# Fitting a minibinder to a peptidase inhibitor family I36 protein

The binder covers a patch of strands and adjoining loops on a peptidase inhibitor family I36 protein from Nonomuraea. Tryptophan, phenylalanine, histidine and leucine side chains share this surface with several charged residues.

The target sequence is: MSVGTATLMAAFFLTGNAGVASAQDWLGDCPKGSICAYSGVSGSGKRCNWAGNDANWAGGARPCSFSGKVKSLWNNGNAGNLDDVHLVTCGGAHWALLNGQQEAWTNPTEDPGRGHICIKSHKWFNR

The starting minibinder, 82 residues long, is: MKFLLALPVEVDDEEGRKIRDEIIEKAFEEVRGKSSEELLEILLKALEEVVKVLREKGFKIKEPYAEYVDENGKVHPINIFR

Predicted complex (target, then binder):
């Protein structure tokens, strides 16, 4: 079973909403229908959240004060239409954060700069 | 596996970045109706196309890579670009 296949969707997807037993418990909440960003790991710290798209997390009508140093994310969108999130980082990297996924940076490599992410924008999309 | 695919093809030229983003944005449109397995394949192929097209057009790009995040939040590099 390849990395991008059934392991993600067969076993992992079926248990994705139950949380990860070997991972940290999430400390924050996220309104259903939103993508949430947190200033701390595993949903801790300050929270910004969006029900719609936002082309500029750092500014606009709803600026997120820590968009340059996001430490965790939760796609708690409603399952169904437009329930996955296409993120673009400040450096132009494109990320797909699928429905129900929670991402927490704990410095997973020896690179100190990987302890957070600077996010510019997001858009809901369909698979 | 949790899926978070990072496609950090860094290019210092505005036109090169536009080409990169157009290819990747098109790939996000093509994943409609696909399984998560197919999503990964399509996005990785898009990254390969970005690298190929930018190199053919003479843009300098930094060493490209991809990565995914597993069920425990650990980041794994995908070394598909030599």
């Amino acid at each position: 079973m390849s990395v991008g296949t059934a392991t993600l969707m067969a076993a992992f997807f079926l248990t994705g909403n139950a949380g990860v037993a070997s991972a940290q418990d999430w400390l924050g909440d996220c309104p259903k229908g939103s993508i949430c960003a947190y200033s701390g790991v595993s949903g801790s710290g300050k929270r910004c959240n969006w029900a719609g798209n936002d082309a500029n997390w750092a500014g606009g009508a709803r600026p997120c004060s820590f968009s340059g140093k996001v430490k965790s994310l939760w796609n708690n969108g409603n399952a169904g239409n437009l329930d996955d999130v296409h993120l673009v980082t400040c450096g132009g990297a494109h990320w797909a954060l699928l429905n129900g996924q929670q991402e927490a940076w704990t410095n997973p490599t020896e690179d100190p700069g990987r302890g957070h992410i600077c996010i510019k924008s997001h858009k809901w999309f369909n698979r | 596996m949790k899926f978070l695919l990072a496609l950090p093809v860094e290019v210092d030229d505005e036109e090169g970045r536009k080409i990169r983003d157009e290819i990747i944005e098109k790939a996000f449109e093509e994943v409609r109706g696909k399984s998560s397995e197919e999503l990964l394949e399509i996005l990785l192929k898009a990254l390969e196309e970005v690298v190929k097209v930018l190199r053919e057009k003479g843009f300098k790009i930094k060493e490209p890579y991809a990565e995914y995040v597993d069920e425990n939040g650990k980041v794994h590099p995908i070394n598909i670009f030599r």

All structures and binding effects here come from computation, and none has been measured in a laboratory.

The binder's first strand lies along the target around Trp95, its first helix covers the target's His94 and Phe125, and its second helix reaches the target's Arg127. Every mutation is in the binder, and each mutant is compared with the parent sequence, the best design up to that point.

## Asp21Tyr and Arg32Leu

The binder's Asp21 hydrogen-bonds to target His94, while its Arg32 grazes target Asn126 and Arg127. What happens when they become tyrosine and leucine?

The mutant ranks lower and is set aside. It has no reliable placement on the target, perhaps because bulky tyrosine cannot reproduce the hydrogen bond, although either mutation could be responsible.

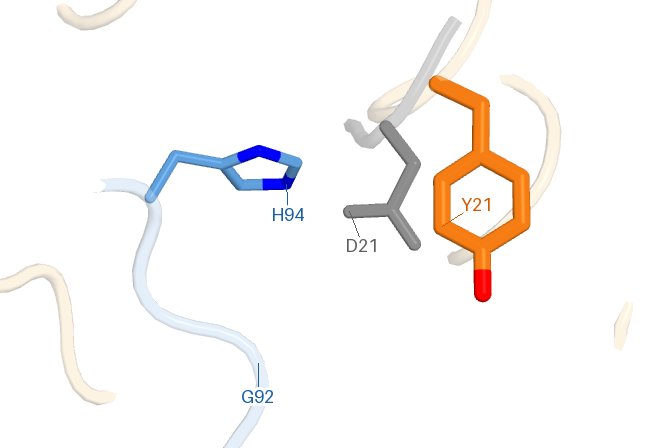
Asp21Tyr is overlaid on the parent's pose, with the old side chain gray, the new one orange, and target Gly92 and His94 blue. Here and below, any dashes link polar atoms that lie close in one sampled model; the discussion ignores those that don't recur across predictions.

## Phe3Leu

In the binder's first strand, Phe3 rests against target Ala96 and Leu98, and its backbone hydrogen-bonds to target Gln101. How does leucine compare?

The mutation is predicted to be neutral, so the parent sequence stays. Leucine only brushes target Ala96 and Gln101, but binder Pro8 gains contact with target Ala93, which may compensate.

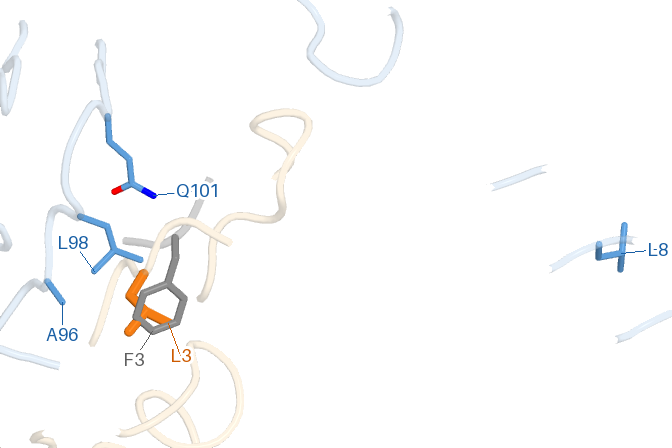
Phe3Leu appears beside target Ala96, Leu98 and Gln101.

## Ser36Asp

Ser36, in the binder's second helix, hydrogen-bonds to target Arg127. What does aspartate do here?

It is predicted to be beneficial and joins the parent sequence. The hydrogen bond becomes a salt bridge, and pairing a negative carboxylate with the positive arginine probably explains the gain.

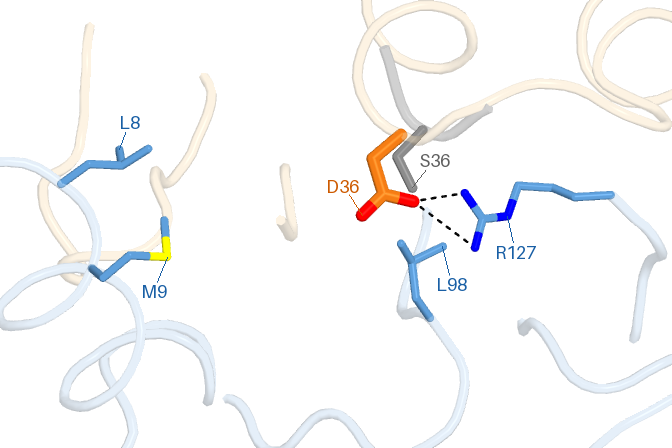
Ser36Asp is shown with target Leu98 and Arg127.

## Lys2Asn, Lys34Glu and Ser35Tyr

The binder's Lys2 lies against target Gln101, and its loop residues Lys34 and Ser35 skim target Arg127. How do asparagine, glutamate and tyrosine fare in their places?

This mutant is a far poorer predicted binder and is dropped. No dependable bound arrangement emerges, so contacts cannot show which mutation matters.

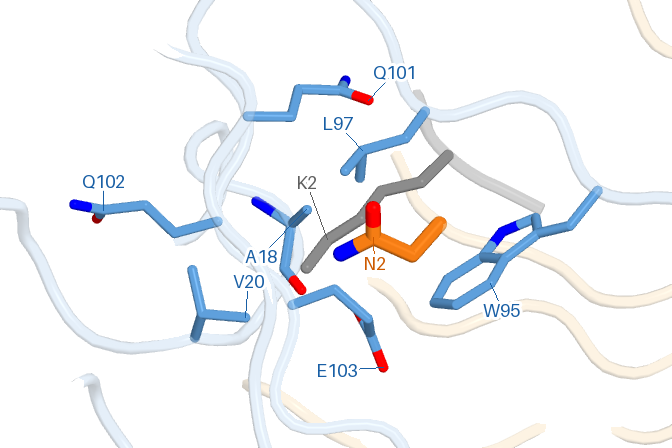
Lys2Asn is overlaid on the parent's pose near target Trp95, Leu97, Gln101 and Glu103.

## Leu4Gln, Leu39Ala and Glu71Asp

Binder Leu4 contacts target Trp95 and Trp105, binder Leu39 sits against target Phe125 and Arg127, and binder Glu71 has no lasting target partner. What follows from changing them to glutamine, alanine and aspartate?

The combination is predicted to diminish binding greatly and is not kept. Its position on the target is uncertain. Removing two leucines from aromatic neighbors plausibly costs hydrophobic packing, though their effects cannot be separated.

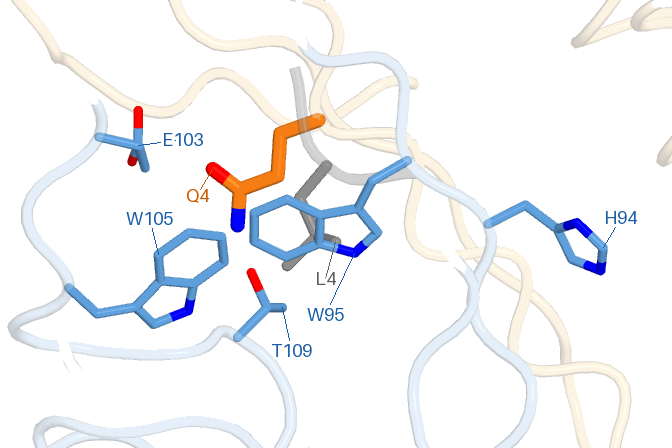
Leu4Gln is drawn with target His94, Trp95, Glu103 and Trp105.

## Lys2Glu, Leu39Gln and Asp70Thr

Here binder Lys2, beside target Gln101, reverses its charge, and binder Leu39, against target Phe125 and Arg127, turns polar. Binder Asp70, with no regular target contact, becomes threonine. Where does this mutant rank?

It ranks far lower, leaving the parent sequence unchanged. There is no trustworthy pose to inspect, but losing the hydrophobic leucine is again a possible cause.

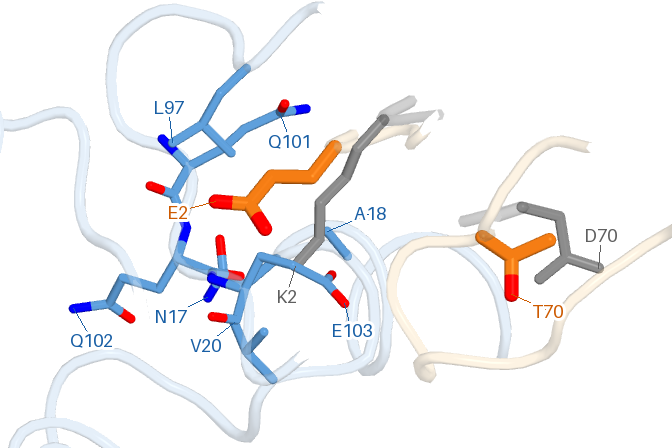
Lys2Glu and Asp70Thr are overlaid on the parent's pose with target Leu97, Gln101 and Glu103.

## Leu39Arg

What if binder Leu39 alone changes, placing an arginine where leucine meets target Phe125 and Arg127?

The mutation is predicted to be strongly deleterious, and leucine stays. The binder cannot be placed with confidence. Arginine probably spoils a hydrophobic contact while bringing positive charge close to the target's own arginine.

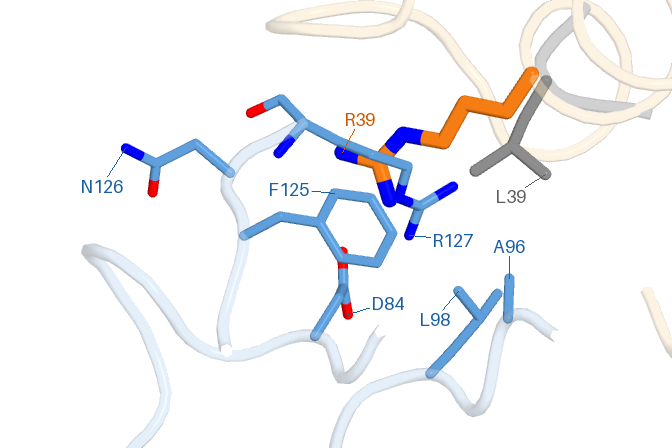
Leu39Arg is overlaid on the parent's pose among target Leu98, Phe125 and Arg127.

## Phe3Val, Arg20Ser and Asn79Lys

In the current parent sequence, Phe3 only brushes target Ala96, Arg20 in the first helix grazes target Gly92, and Asn79 makes no consistent target contact. What comes of substituting valine, serine and lysine?

The mutant ranks far higher and becomes the parent sequence. The binder shifts, and its Val3 forms a backbone hydrogen bond with the backbone of target Ala96. Binder Lys2 leaves target Gln101 for Trp95 and Leu97, while binder Arg17 hydrogen-bonds to the backbone of target Cys90. The new serine and lysine have no steady target partners. Valine favors strand geometry and may help the chains pair, but this mutant cannot assign credit.

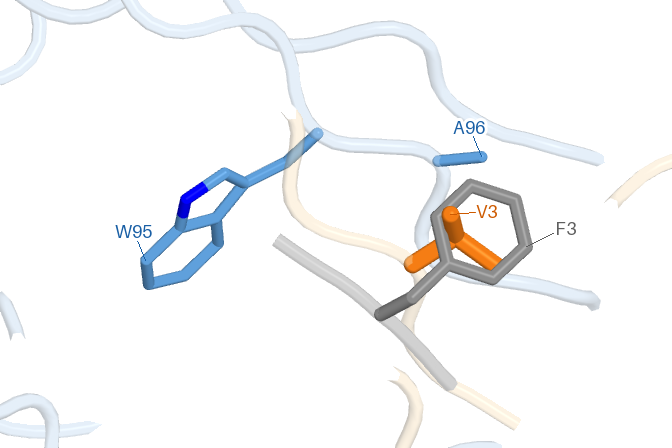
Phe3Val appears alongside target Trp95 and Ala96.

## Ser20Arg

Binder Ser20 has no persistent contact with the target. Does returning it to arginine matter?

The reversal gives a poorer predicted binder, so serine remains. Arginine leans on target Gly92 and the pose moves. Binder Val3 trades its bond to target Ala96 for one to Gln101, and binder Lys2 loses target Trp95 and Leu97. Serine therefore appears to contribute to the preceding gain, perhaps by leaving room for the strands to align.

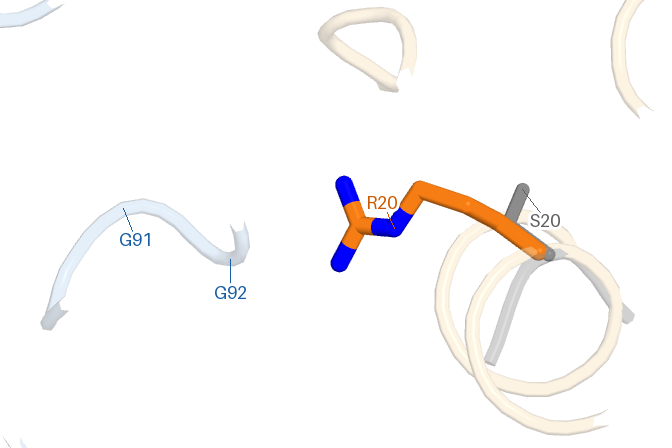
Ser20Arg is shown near target Gly91 and Gly92, with the parent overlaid on the new pose.

## Lys2Arg and Leu4Met

Binder Lys2 lies across target Trp95 and Leu97 and forms a salt bridge with target Glu103. Binder Leu4 touches the same tryptophan. How do arginine and methionine compare?

Together they are predicted to boost binding, and both are carried forward. Arginine preserves the lysine's contacts, while methionine reaches target Ala93 as well as Trp95. Its flexible, unbranched chain may follow this surface more closely.

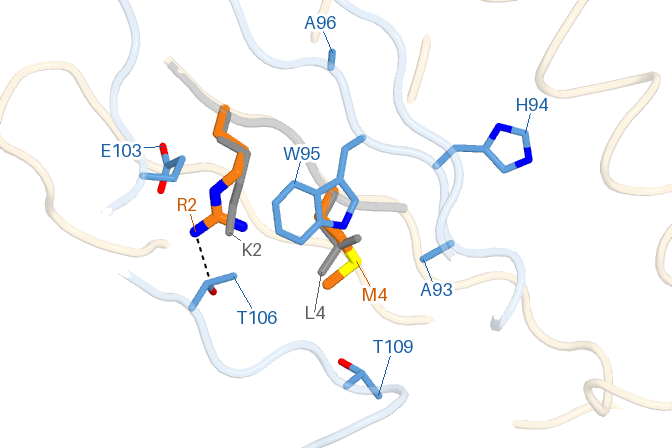
Lys2Arg and Leu4Met are drawn with target Ala93, Trp95 and Glu103.

## Met4Leu

Binder Met4 spans target Ala93 and Trp95. What happens if leucine returns while binder Arg2 stays?

The mutant ranks lower, and methionine is retained. The pose shifts, with leucine touching target Trp95 but no longer Ala93. This supports a contribution from methionine itself, probably through its longer reach.

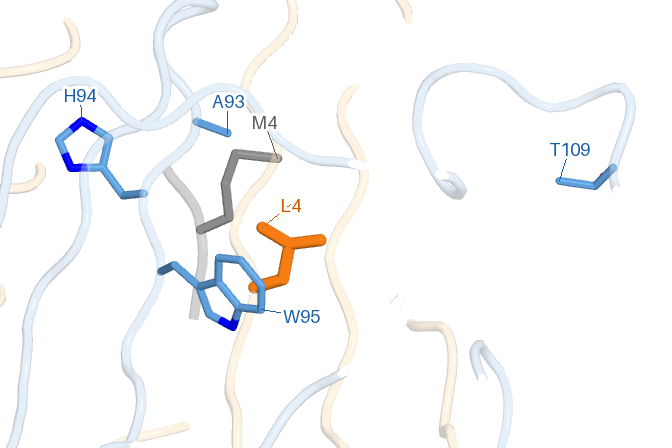
Met4Leu appears beside target Ala93, His94 and Trp95.

## Ala6Asn

Ala6, in the loop after the binder's first strand, makes only glancing contact with target Ala93. What is the effect of a larger, polar asparagine?

The result is a better predicted binder, which becomes the parent sequence. Asparagine touches target Ala93 just as lightly, so the contacts do not explain the improvement.

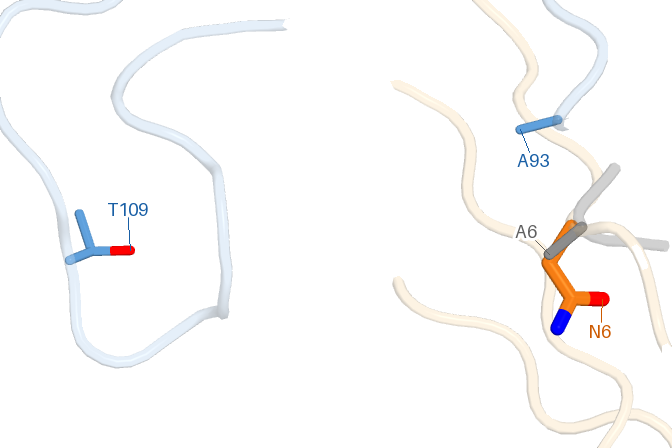
Ala6Asn is shown with target Ala93 and Thr109.

## Arg2Lys, Val3Arg and Ile24Phe

Binder Arg2 covers target Trp95 and Leu97 and pairs with target Glu103. The binder's Val3 bonds to the backbone of target Ala96, and its Ile24 rests on target His94. How do lysine, arginine and phenylalanine fare instead?

They are predicted to be highly deleterious together and are discarded. Phenylalanine still meets target His94, but the strand slips: binder Leu5 now pairs with target Ala96, and binder Met1 loses target Leu98 and Gln101. This altered alignment may account for the loss.

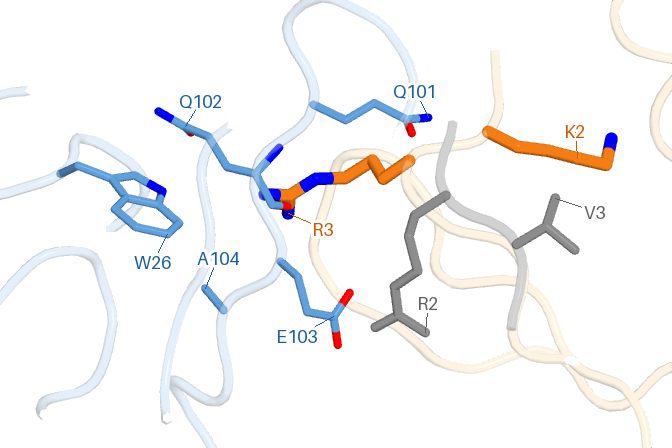
Arg2Lys and Val3Arg are shown near target Gln101, Gln102 and Glu103, with the parent overlaid on the new pose.

## Arg2Lys, Val3Arg and Val11Ala

The same strand mutations, beside target Trp95 and Ala96, now accompany an alanine in place of binder Val11, a loop residue touching target Gly91. Where does this combination land?

It ranks far below the parent sequence, which stands. The salt bridge to target Glu103 and the backbone bond to target Ala96 survive, and some contacts appear elsewhere. However, the alanine loses target Gly91, binder Met1 loses target Leu98, and binder Leu39 loses target Phe125. Both mutants carrying these strand mutations detach binder Met1 from target Leu98, suggesting that the pair disturbs that end of the chain.

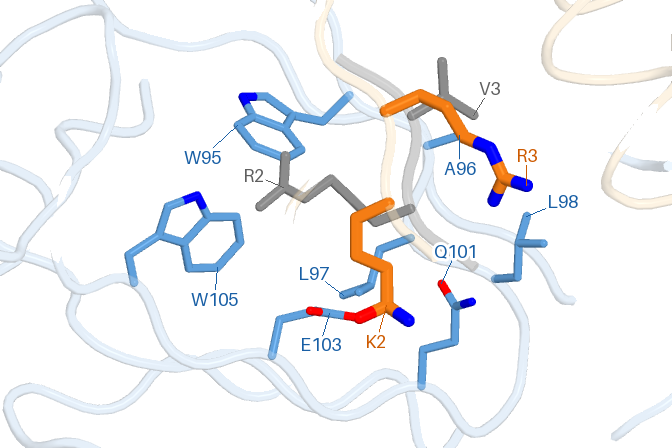
Arg2Lys and Val3Arg appear with target Trp95, Ala96, Leu98 and Glu103.

## Val3Leu and Glu71Leu

Binder Val3 pairs with the backbone of target Ala96, while the binder's loop residue Glu71 has no stable target contact. What if both become leucine?

Predicted binding diminishes sharply, and neither is adopted. The backbone bond persists and binder Leu71 merely skims target Gln101, so the contacts offer little explanation. Leucine may support the strand less well than beta-branched valine, but the loop mutation could also matter.

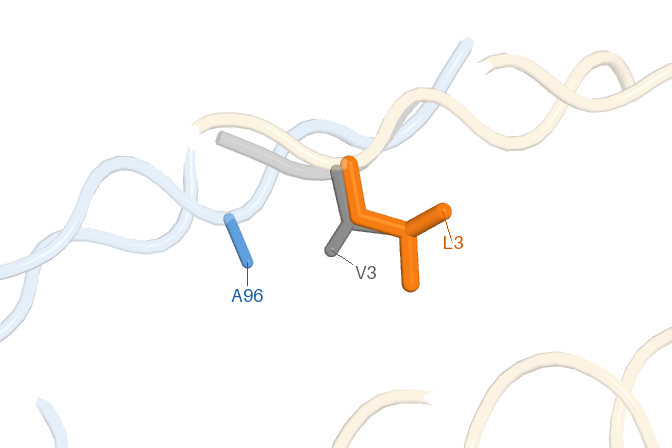
Val3Leu is drawn next to target Ala96.

## Arg2Trp and Ile24Ser

Binder Arg2 engages target Trp95, Leu97 and Glu103, and binder Ile24 covers target His94. What do tryptophan and serine bring to these positions?

They make a much poorer predicted binder with no well-defined pose, and the parent sequence is kept. Tryptophan cannot form the salt bridge, and serine offers little hydrophobic surface, so either or both may be responsible.

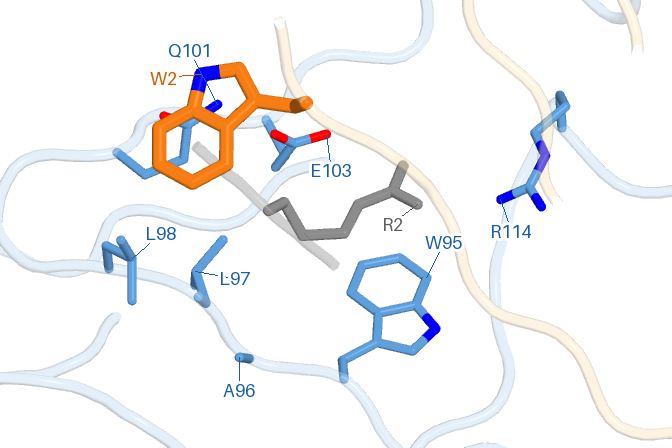
Arg2Trp is overlaid on the parent's pose near target Trp95, Leu97 and Glu103.

## What this target wants from a binder

The best design carries Lys2Arg, Phe3Val, Leu4Met, Ala6Asn, Arg20Ser, Ser36Asp and Asn79Lys. It ranks far higher than the start, and its interface is predicted with confidence.

Its sequence is: MRVMLNLPVEVDDEEGRKISDEIIEKAFEEVRGKSDEELLEILLKALEEVVKVLREKGFKIKEPYAEYVDENGKVHPIKIFR

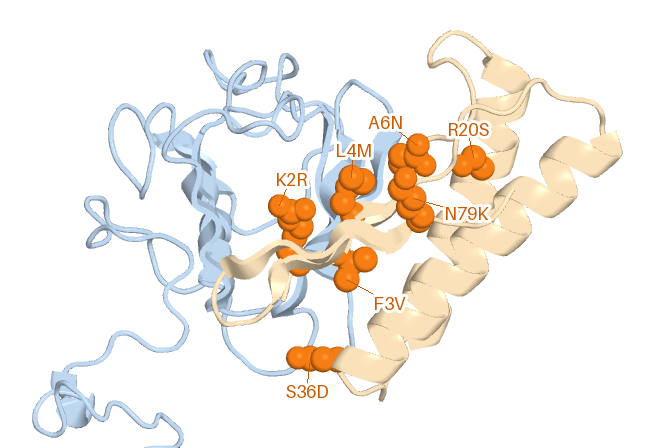
The whole complex shows the target in pale blue and the binder in pale orange, with side chains that differ from the start as orange spheres.

The predictions favor backbone pairing of binder Met1, Val3 and Leu5 with target Leu98, Ala96 and His94, respectively. Along this stretch, they favor compact valine at position 3 and flexible, hydrophobic methionine at position 4. A long, positive side chain at position 2 can cover target Trp95 and Leu97 while reaching Glu103. The preferences at positions 2 and 3 rest on combined mutations and are less certain.

In the binder's helices, the predictions favor small serine over arginine at position 20, negative aspartate at 36 opposite target Arg127, and hydrophobic leucine at 39 against target Phe125. The best design also keeps Asp21 and Ile24 against target His94. Its Glu25 pairs with target Lys123 and its Phe28 covers target His86, Ala96 and Phe125, although neither position is varied. Binder Asn6 is favored for no evident reason, and binder Lys79 has no demonstrated role.

The predictions argue most directly against arginine at binder positions 20 and 39 and against returning to leucine at 4. More tentatively, they discourage larger side chains at 3, loss of the positive charge at 2, and small or polar replacements at 4, 24 and 39.